# A minibinder for a single-stranded DNA-binding protein

The target is the single-stranded DNA-binding protein from Eubacteriales.

Target sequence: MLRGIAIGRLVADPQLREIKKNGLTYKVCEFRIACQQRKDDVDFIKITAWRGMGDFIFKHCVKGQKVAILGRLKIPPYDKEKGRSYEPYIVCSEFEFADSKKKEAKAAPPHEEPGPDDENLYKTLSEDDLVNSDKEEKQC

Starting binder: GYSERLYERAYRLARRYLARESGDPGLVERKAREVVEKFRAAGEVDEPENVVMQLIDEKIEEIRRQ

The two are predicted to dock like this:
């Protein structure tokens, strides 16, 4: 798993994209930030945010907002079928406002309980959960 | 699509979260099966954990509206 930290300003208002796949519709908040290293050296990185974090960013961020992002860095492989590369992006796990000048009504970022346990979804062959109840105690 | 073990884990995850919202085991079971059915029908997706959790969030909201 790759991780990334990016601090920068939104280059445009965030977008709430709907994705449709085989009858399923789900949404993701998408935006890019400009991360200035020096006066003439700016890096751009795409950010995606899901669930409550995505809704919060979509509702509370606009072009120019300075933010700090921590998350999983994704570098998609080259797609030979379409003959193209896709840009790297960070899947946001932590978000902070980094610009104290915006005083108005910025709600704190969502402070969820720990998100989905990646270990649980990728736990493919552990039998621990399957065996935890199968031995009924024989009575005396 | 994914392996059957991943769908089983998604099912258990859904039951765990939905049981926090309702003490009705039949309702929890039905809503968890709906989550997995939708996830299975979608096939492979870019962020399966986040998609499953969005589906669970939707079922939580359904329970809260009742």
């Amino acid at each position: 798993m790759l991780r990334g930290i990016a601090i920068g300003r939104l280059v445009a208002d965030p977008q709430l994209r709907e994705i449709k796949k085989n009858g399923l519709t789900y949404k993701v908040c998408e935006f890019r930030i400009a991360c200035q290293q020096r006066k003439d050296d700016v890096d751009f990185i795409k950010i995606t945010a899901w669930r409550g974090m995505g809704d919060f960013i979509f509702k509370h961020c606009v072009k120019g907002q300075k933010v700090a992002i921590l998350g999983r860095l994704k570098i998609p492989p080259y797609d030979k079928e379409k003959g193209r590369s896709y840009e790297p992006y960070i899947v946001c796990s932590e978000f902070e406002f980094a610009d104290s000048k915006k005083k108005e009504a910025k709600a704190a970022p969502p402070h969820e309980e720990p998100g989905p346990d990646d270990e649980n979804l990728y736990k493919t062959l552990s039998e621990d959960d399957l065996v935890n109840s199968d031995k009924e105690e024989k009575q005396c | 699509g994914y392996s059957e073990r991943l769908y089983e884990r998604a099912y258990r995850l859904a039951r765990r979260y939905l049981a926090r919202e309702s003490g009705d085991p039949g309702l929890v079971e039905r809503k968890a099966r709906e989550v997995v059915e939708k996830f299975r029908a979608a096939g492979e997706v870019d962020e399966p954990e986040n998609v499953v959790m969005q589906l669970i969030d939707e079922k939580i909201e359904e329970i809260r509206r009742q």

Every structure and binding effect here is a model prediction, and experiments might show something different.

## Helix 3 and the loop before it

After E49Y/N50I, the binder is predicted to hold the target far more loosely than the starting design, our current lead. In that design, binder E49 and N50, early in helix 3, rest against target Y122 and W50. The mutant has no reliable placement on the target. Making both polar residues more hydrophobic may disturb the fit, though their effects cannot be separated.

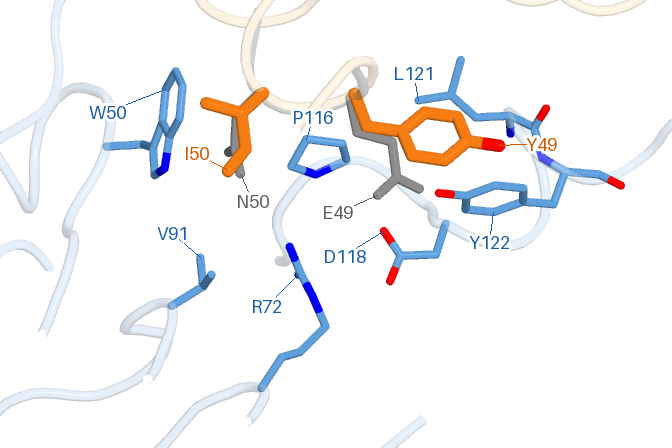
E49Y/N50I overlaid on the starting pose near target W50 and Y122, with old side chains gray, new ones orange and target residues blue. Only one of the repeated predictions is pictured each time, with dashes for its possible hydrogen bonds; only those that persist from model to model count as bonds in the text.

Judged against the current lead, E44Q/Q54D has a much looser computed hold. Binder E44, in the loop, hydrogen-bonds through its backbone to target K21, while binder Q54 lies against target W50 and bonds to the backbone of K27. The mutant finds no convincing pose. Aspartate is shorter than glutamine and lacks its hydrogen-bond donor, so it may be unable to make the K27 bond.

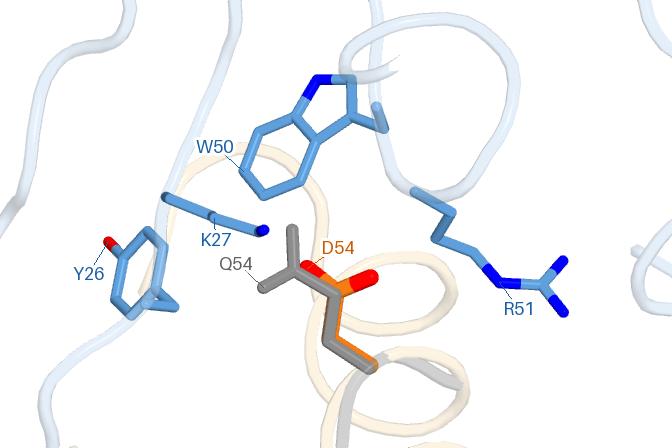
Q54D overlaid on the starting pose, with target Y26, K27, W50 and R51.

By the model's reckoning, L6F/Y17F/E49Y/Q54N is a weaker binder than the current lead. The binder repositions: residue 6 moves from target L121 to L125, residue 49 moves from target Y122 to L125, and residue 17 loses its faint contact. Binder N54 only grazes the site where Q54 bonded to target K27. Keeping the amide while shortening its reach may be costly, although any of these mutations could contribute.

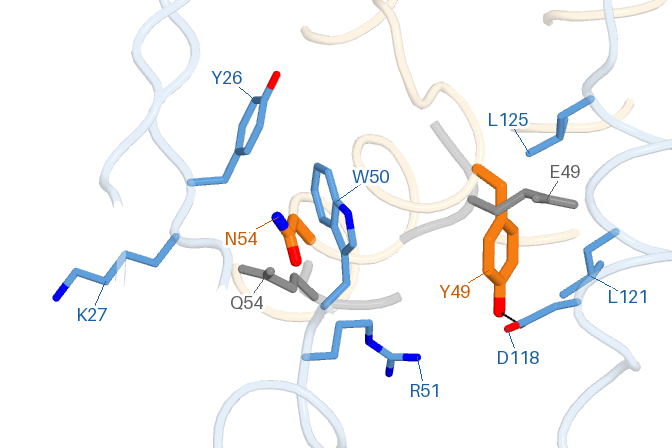
E49Y and Q54N, with target Y26, K27, W50, R51 and L125.

With E47L/D57P, predicted affinity falls steeply, and no dependable pose emerges. Binder E47, in the loop, had touched target W50 and formed salt bridges with R72 and K74, while binder D57 had paired with target R51. Both charges are now gone, and proline probably distorts helix 3 as well.

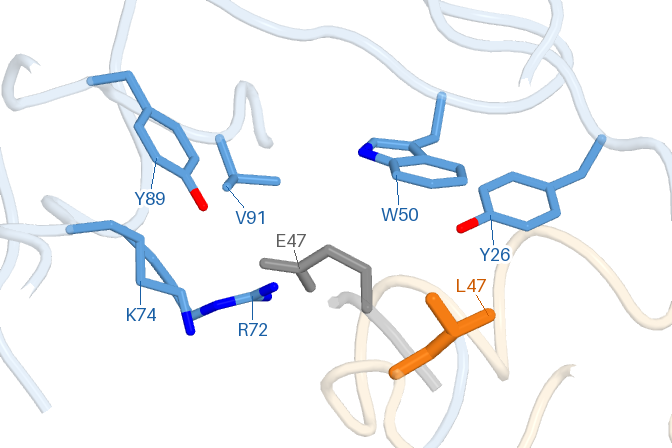
E47L overlaid on the starting pose, with target W50, R72 and K74.

After E44I/M53R, the modelled grip is far looser than the current lead's, with no settled binding mode. Binder M53 had leaned on target R51, so an arginine there would plausibly be repelled. Isoleucine could in principle keep the backbone bond from binder 44 to target K21, but its branching may alter the loop.

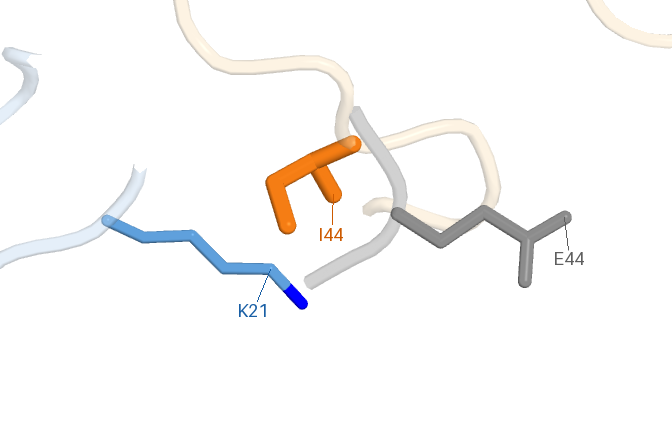
E44I overlaid on the starting pose beside target K21.

Against the current lead, R16D/K38E/A42E/V51G has a much weaker predicted hold, and its placement is uncertain. Binder R16 and K38 had no consistent contacts, but A42 touched target L24 and made a backbone bond to N22, and binder V51 sat against target Y26 and W50. Glycine removes that hydrophobic side chain, while glutamate at 42 would bring charge up against a leucine. Either could hurt.

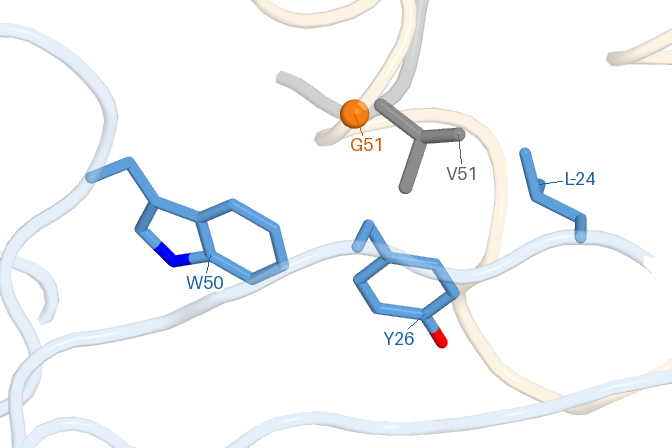
V51G overlaid on the starting pose, with target L24, Y26 and W50.

## Helix 1, the periphery and the salt bridges

The model rates Y17H/K38Y a far weaker binder than the current lead and cannot place it reliably. Binder Y17, in helix 1, only brushed target P114 and G115, and binder K38, in helix 2, had no lasting contact. The contacts do not explain a loss this large.

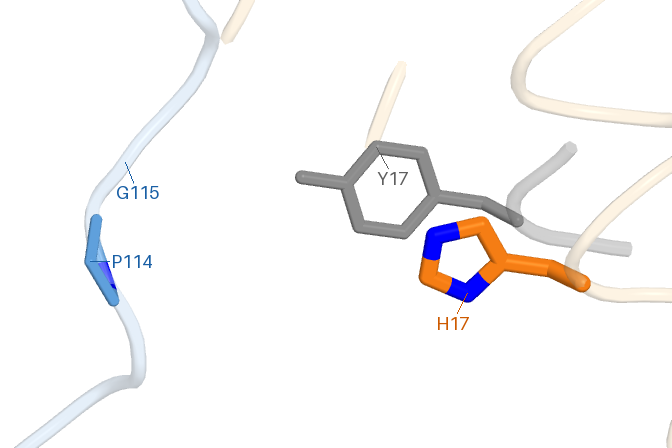
Y17H overlaid on the starting pose near target P114 and G115.

With R5Y/R9D/V45E/D57Y, computed affinity drops sharply, leaving no trustworthy pose. The mutations remove the salt bridges from binder R5 to target E127 and from binder D57 to target R51. They also replace binder R9, which lay along target N120 and L121, and V45, which skimmed target K21 and Y26. An aspartate at 9 may suit this acidic stretch of the target poorly.

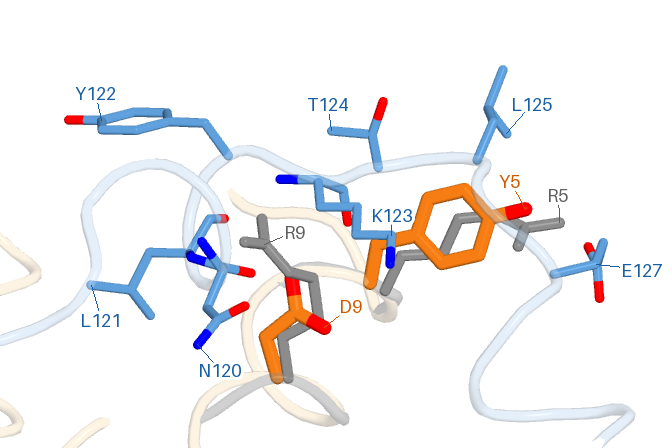
R9D and R5Y overlaid on the starting pose, with target N120, L121 and E127.

After R5E/E47D, the binder is expected to hold on far more loosely than the current lead, and its pose is unresolved. Binder residue 5 now has the same charge as its former partner, target E127, making repulsion a reasonable suspect. D47 keeps the charge that paired with target R72 and K74 but has less reach; this mutant cannot tell us whether that matters.

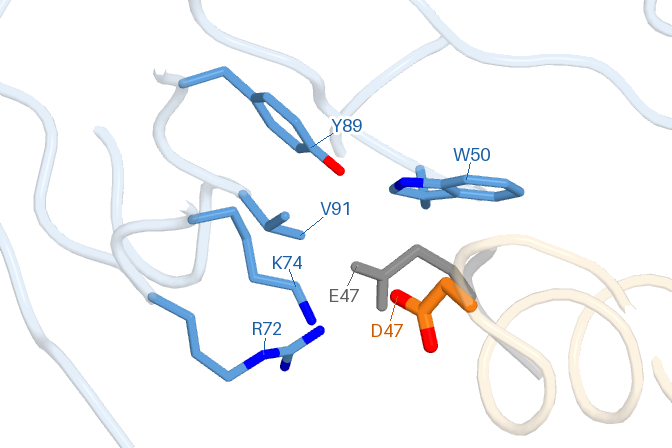
E47D overlaid on the starting pose, with target W50, R72 and K74.

Next to the current lead, N50V/D57E has a much looser predicted hold and no well-defined pose. Valine replaces the binder amide beside target W50 with a branched hydrocarbon, as isoleucine did earlier. Glutamate keeps the charge facing target R51 but extends it. Both sites may be sensitive to shape, though neither is tested alone.

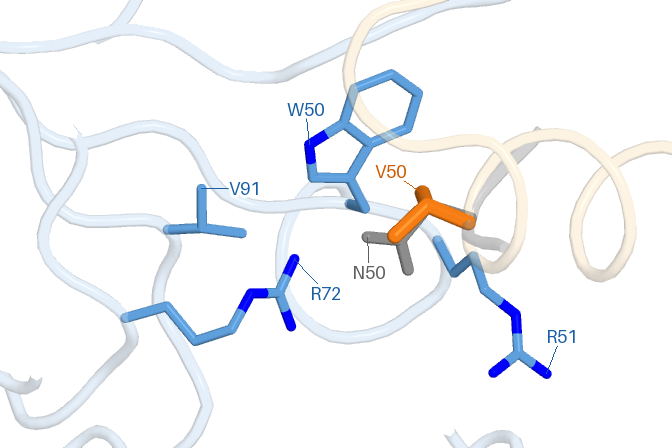
N50V overlaid on the starting pose, with target W50 and R51.

## Around target L121, L125 and the K21–K27 segment

By the model's reckoning, L6F/R20Q/A41K/I60K is a stronger binder, and it becomes the current lead. The binder shifts, with F6 meeting target L125 where L6 had met L121, and binder K38 now reaches target L24. Binder residues 20 and 60 stay clear of the target, and 41 still just grazes target N22. Phenylalanine against leucine is an attractive hydrophobic pairing, but L6F also appeared in a weaker mutant, so the gain belongs to the set.

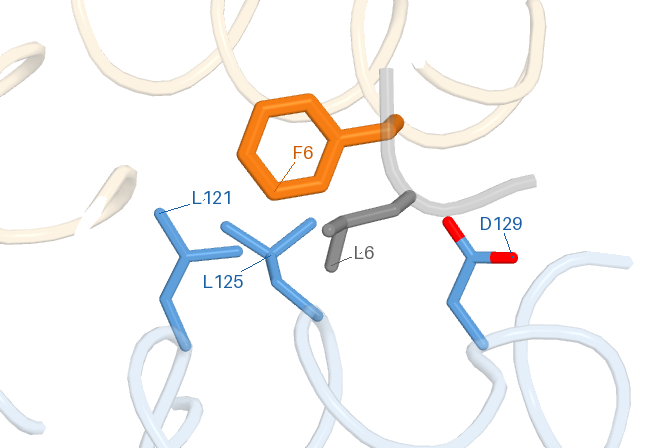
L6F, with target L121, L125 and D129.

With L13F/K41E/E44M/D57E, predicted affinity falls far below the current lead's. Yet binder F13 still touches target L121, M44 keeps the backbone bond to target K21, and E57 keeps the bridge to target R51. Binder E41 even gains a backbone bond to target N22. The visible loss is binder Q54's packing against target K27, which hardly explains so large a decline.

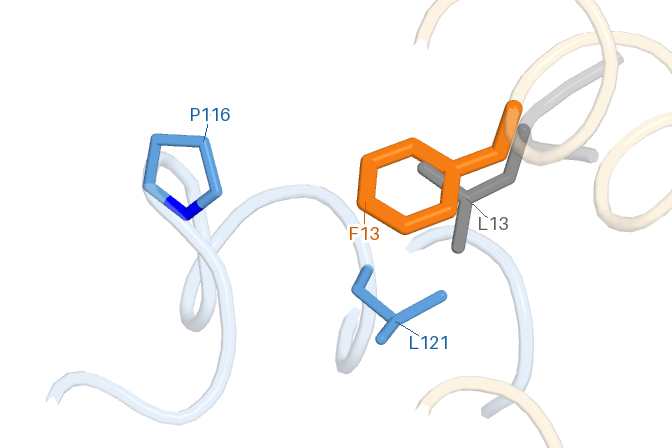
L13F, with target P116 and L121.

After R5K/N50K, the modelled hold is far looser than the current lead's, and no clear pose survives. Binder R5 only skims target D128 in this lead, and lysine preserves its charge. Suspicion therefore leans toward binder K50, which replaces the asparagine against target W50 and brings positive charge near the target's arginines.

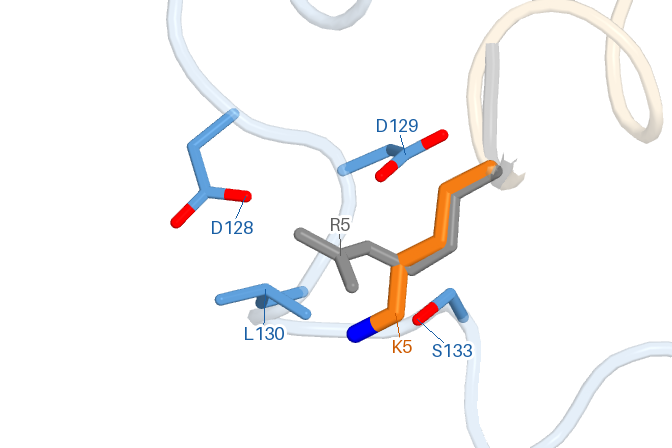
R5K overlaid on the current lead's pose near target D128 and D129.

Judged against the current lead, F6M/Q54F has a much weaker computed hold. Binder M6 gives up the contact with target L125. Binder F54 still touches target Y26, but its ring cannot hydrogen-bond to the K27 backbone. As the binder moves, its K38 leaves target L24 and its V45 leaves target Y26, so the damage appears to spread beyond the mutated sites.

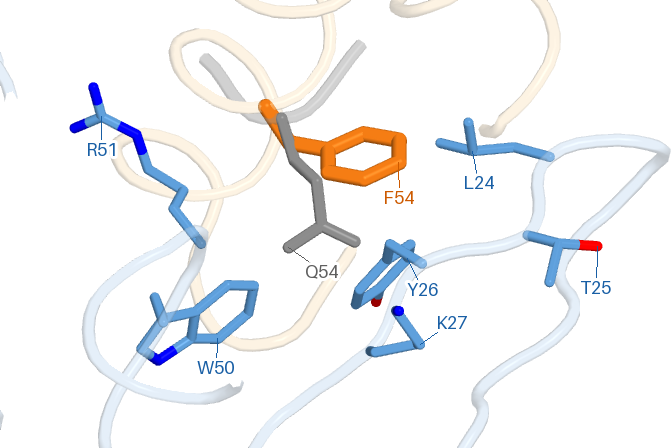
Q54F, with target L24, Y26, K27 and W50.

## The loop and its neighboring helices

The model makes V35I/E47D a stronger binder than the current lead, and both mutations are carried forward. Binder 35, in helix 2, has no regular target contact before or after. Binder D47 keeps target W50 and the R72 salt bridge but loses K74. In the adjusted pose, binder K41 gains a backbone bond to target N22, and binder Q54 trades target Y26 for W50. The shorter acid is evidently acceptable here, which suggests that R5E, or the different background, accounted for the earlier loss with E47D.

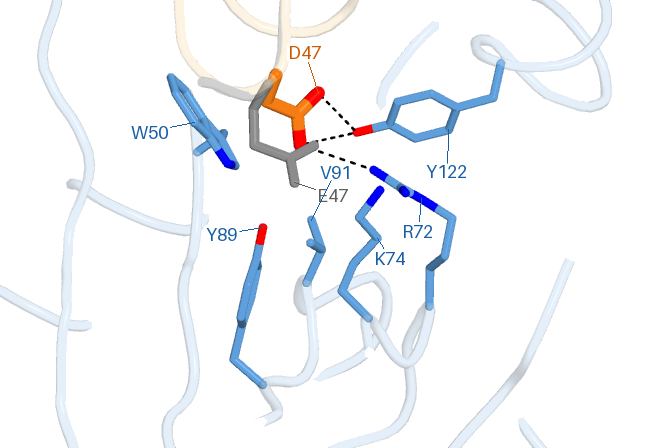
E47D, with target W50, R72 and K74.

With Y17L/L55M, predicted affinity rises, and this mutant takes over as the current lead. Binder L17 drops the contact that tyrosine had made with target D117, while M55 keeps the helix 3 contact with target L24. The pose moves again, returning binder Q54 from target W50 to Y26. Flexible methionine may settle better against L24, but the contacts do not show which mutation helps.

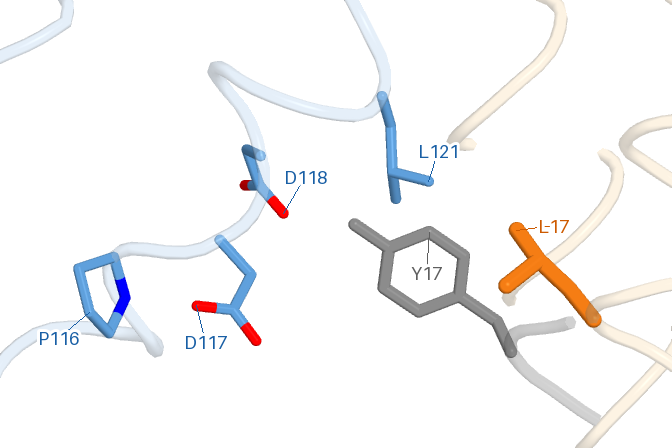
Y17L, with target P116, D117 and L121.

After K41F/D57G, the binder is predicted to hold on far more loosely than the current lead. Binder F41 makes fuller contact with target N22 than lysine did, but G57 loses the salt bridge to target R51. The binder shifts, and its D47 parts from target R72. Losing these charge pairs probably outweighs the added packing, and glycine may also loosen helix 3.

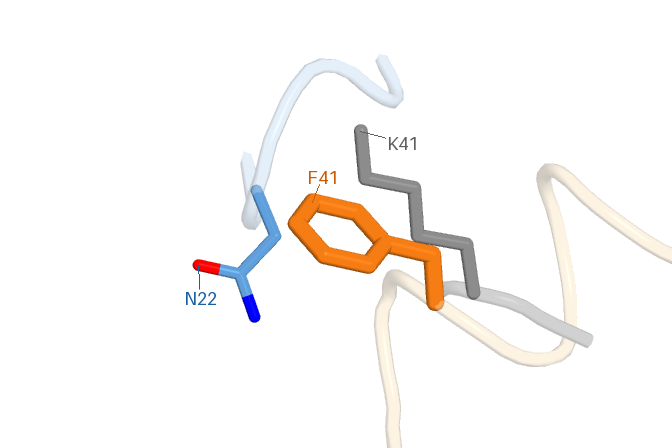
K41F beside target N22.

Compared with the current lead, L13V/E44R has a much looser predicted hold and no credible pose. Binder L13 had rested against target L125, which the shorter valine may not reach. Arginine at binder 44 reverses the charge beside target K21. Every mutant replacing E44 has fared badly, so its acid may matter beyond the backbone bond, though it was never changed alone.

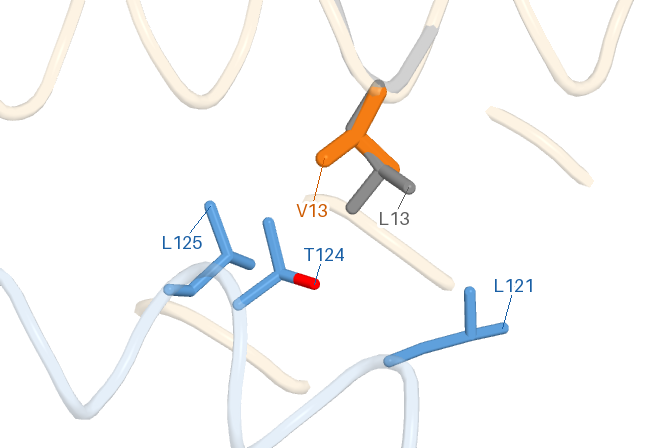
L13V overlaid on the current lead's pose, with target L121, T124 and L125.

## The whole interface

The best design overall is the Y17L/L55M mutant, which differs from the start by L6F/Y17L/R20Q/V35I/A41K/E47D/L55M/I60K. Its predicted binding is far better than the starting design's, and its interface is modelled with confidence.

Final binder: GYSERFYERAYRLARRLLAQESGDPGLVERKAREIVEKFRKAGEVDDPENVVMQMIDEKKEEIRRQ

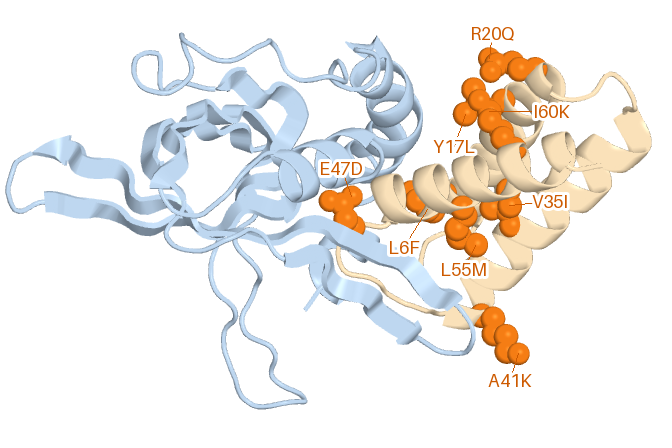
The final complex, with the target pale blue, the binder pale orange and side chains that differ from the start as orange spheres.

## What this target wants

The predictions favor hydrophobic cover on two patches. Binder F6, L13 and V52 gather on target L125, with M53 against target L121 and R51. On the other patch, binder V45 and V51 meet target Y26, V51 also meets W50, and a small A42, M55 and K38 surround target L24.

Among these they favor precisely sized polar groups. Glutamine at binder 54 reaches the target K27 backbone, asparagine at 50 lies against target W50 and bonds to Y122, and glutamate at 49 rests on target Y122 and L125. The target's arginines call for acids: aspartate at binder 57 for R51, and aspartate or glutamate at 47 for R72. Backbone bonds from binder A42 and E44 to target N22 and K21, along with a bond from binder S3 to target D128, secure the edges.

The predictions argue against shortening Q54 or making it aromatic, replacing E44, N50 or D57, putting glycine or proline in helix 3, and setting like charges opposite each other. Because every mutant combines several mutations, these preferences are inferences about individual positions, and they remain untested by experiment.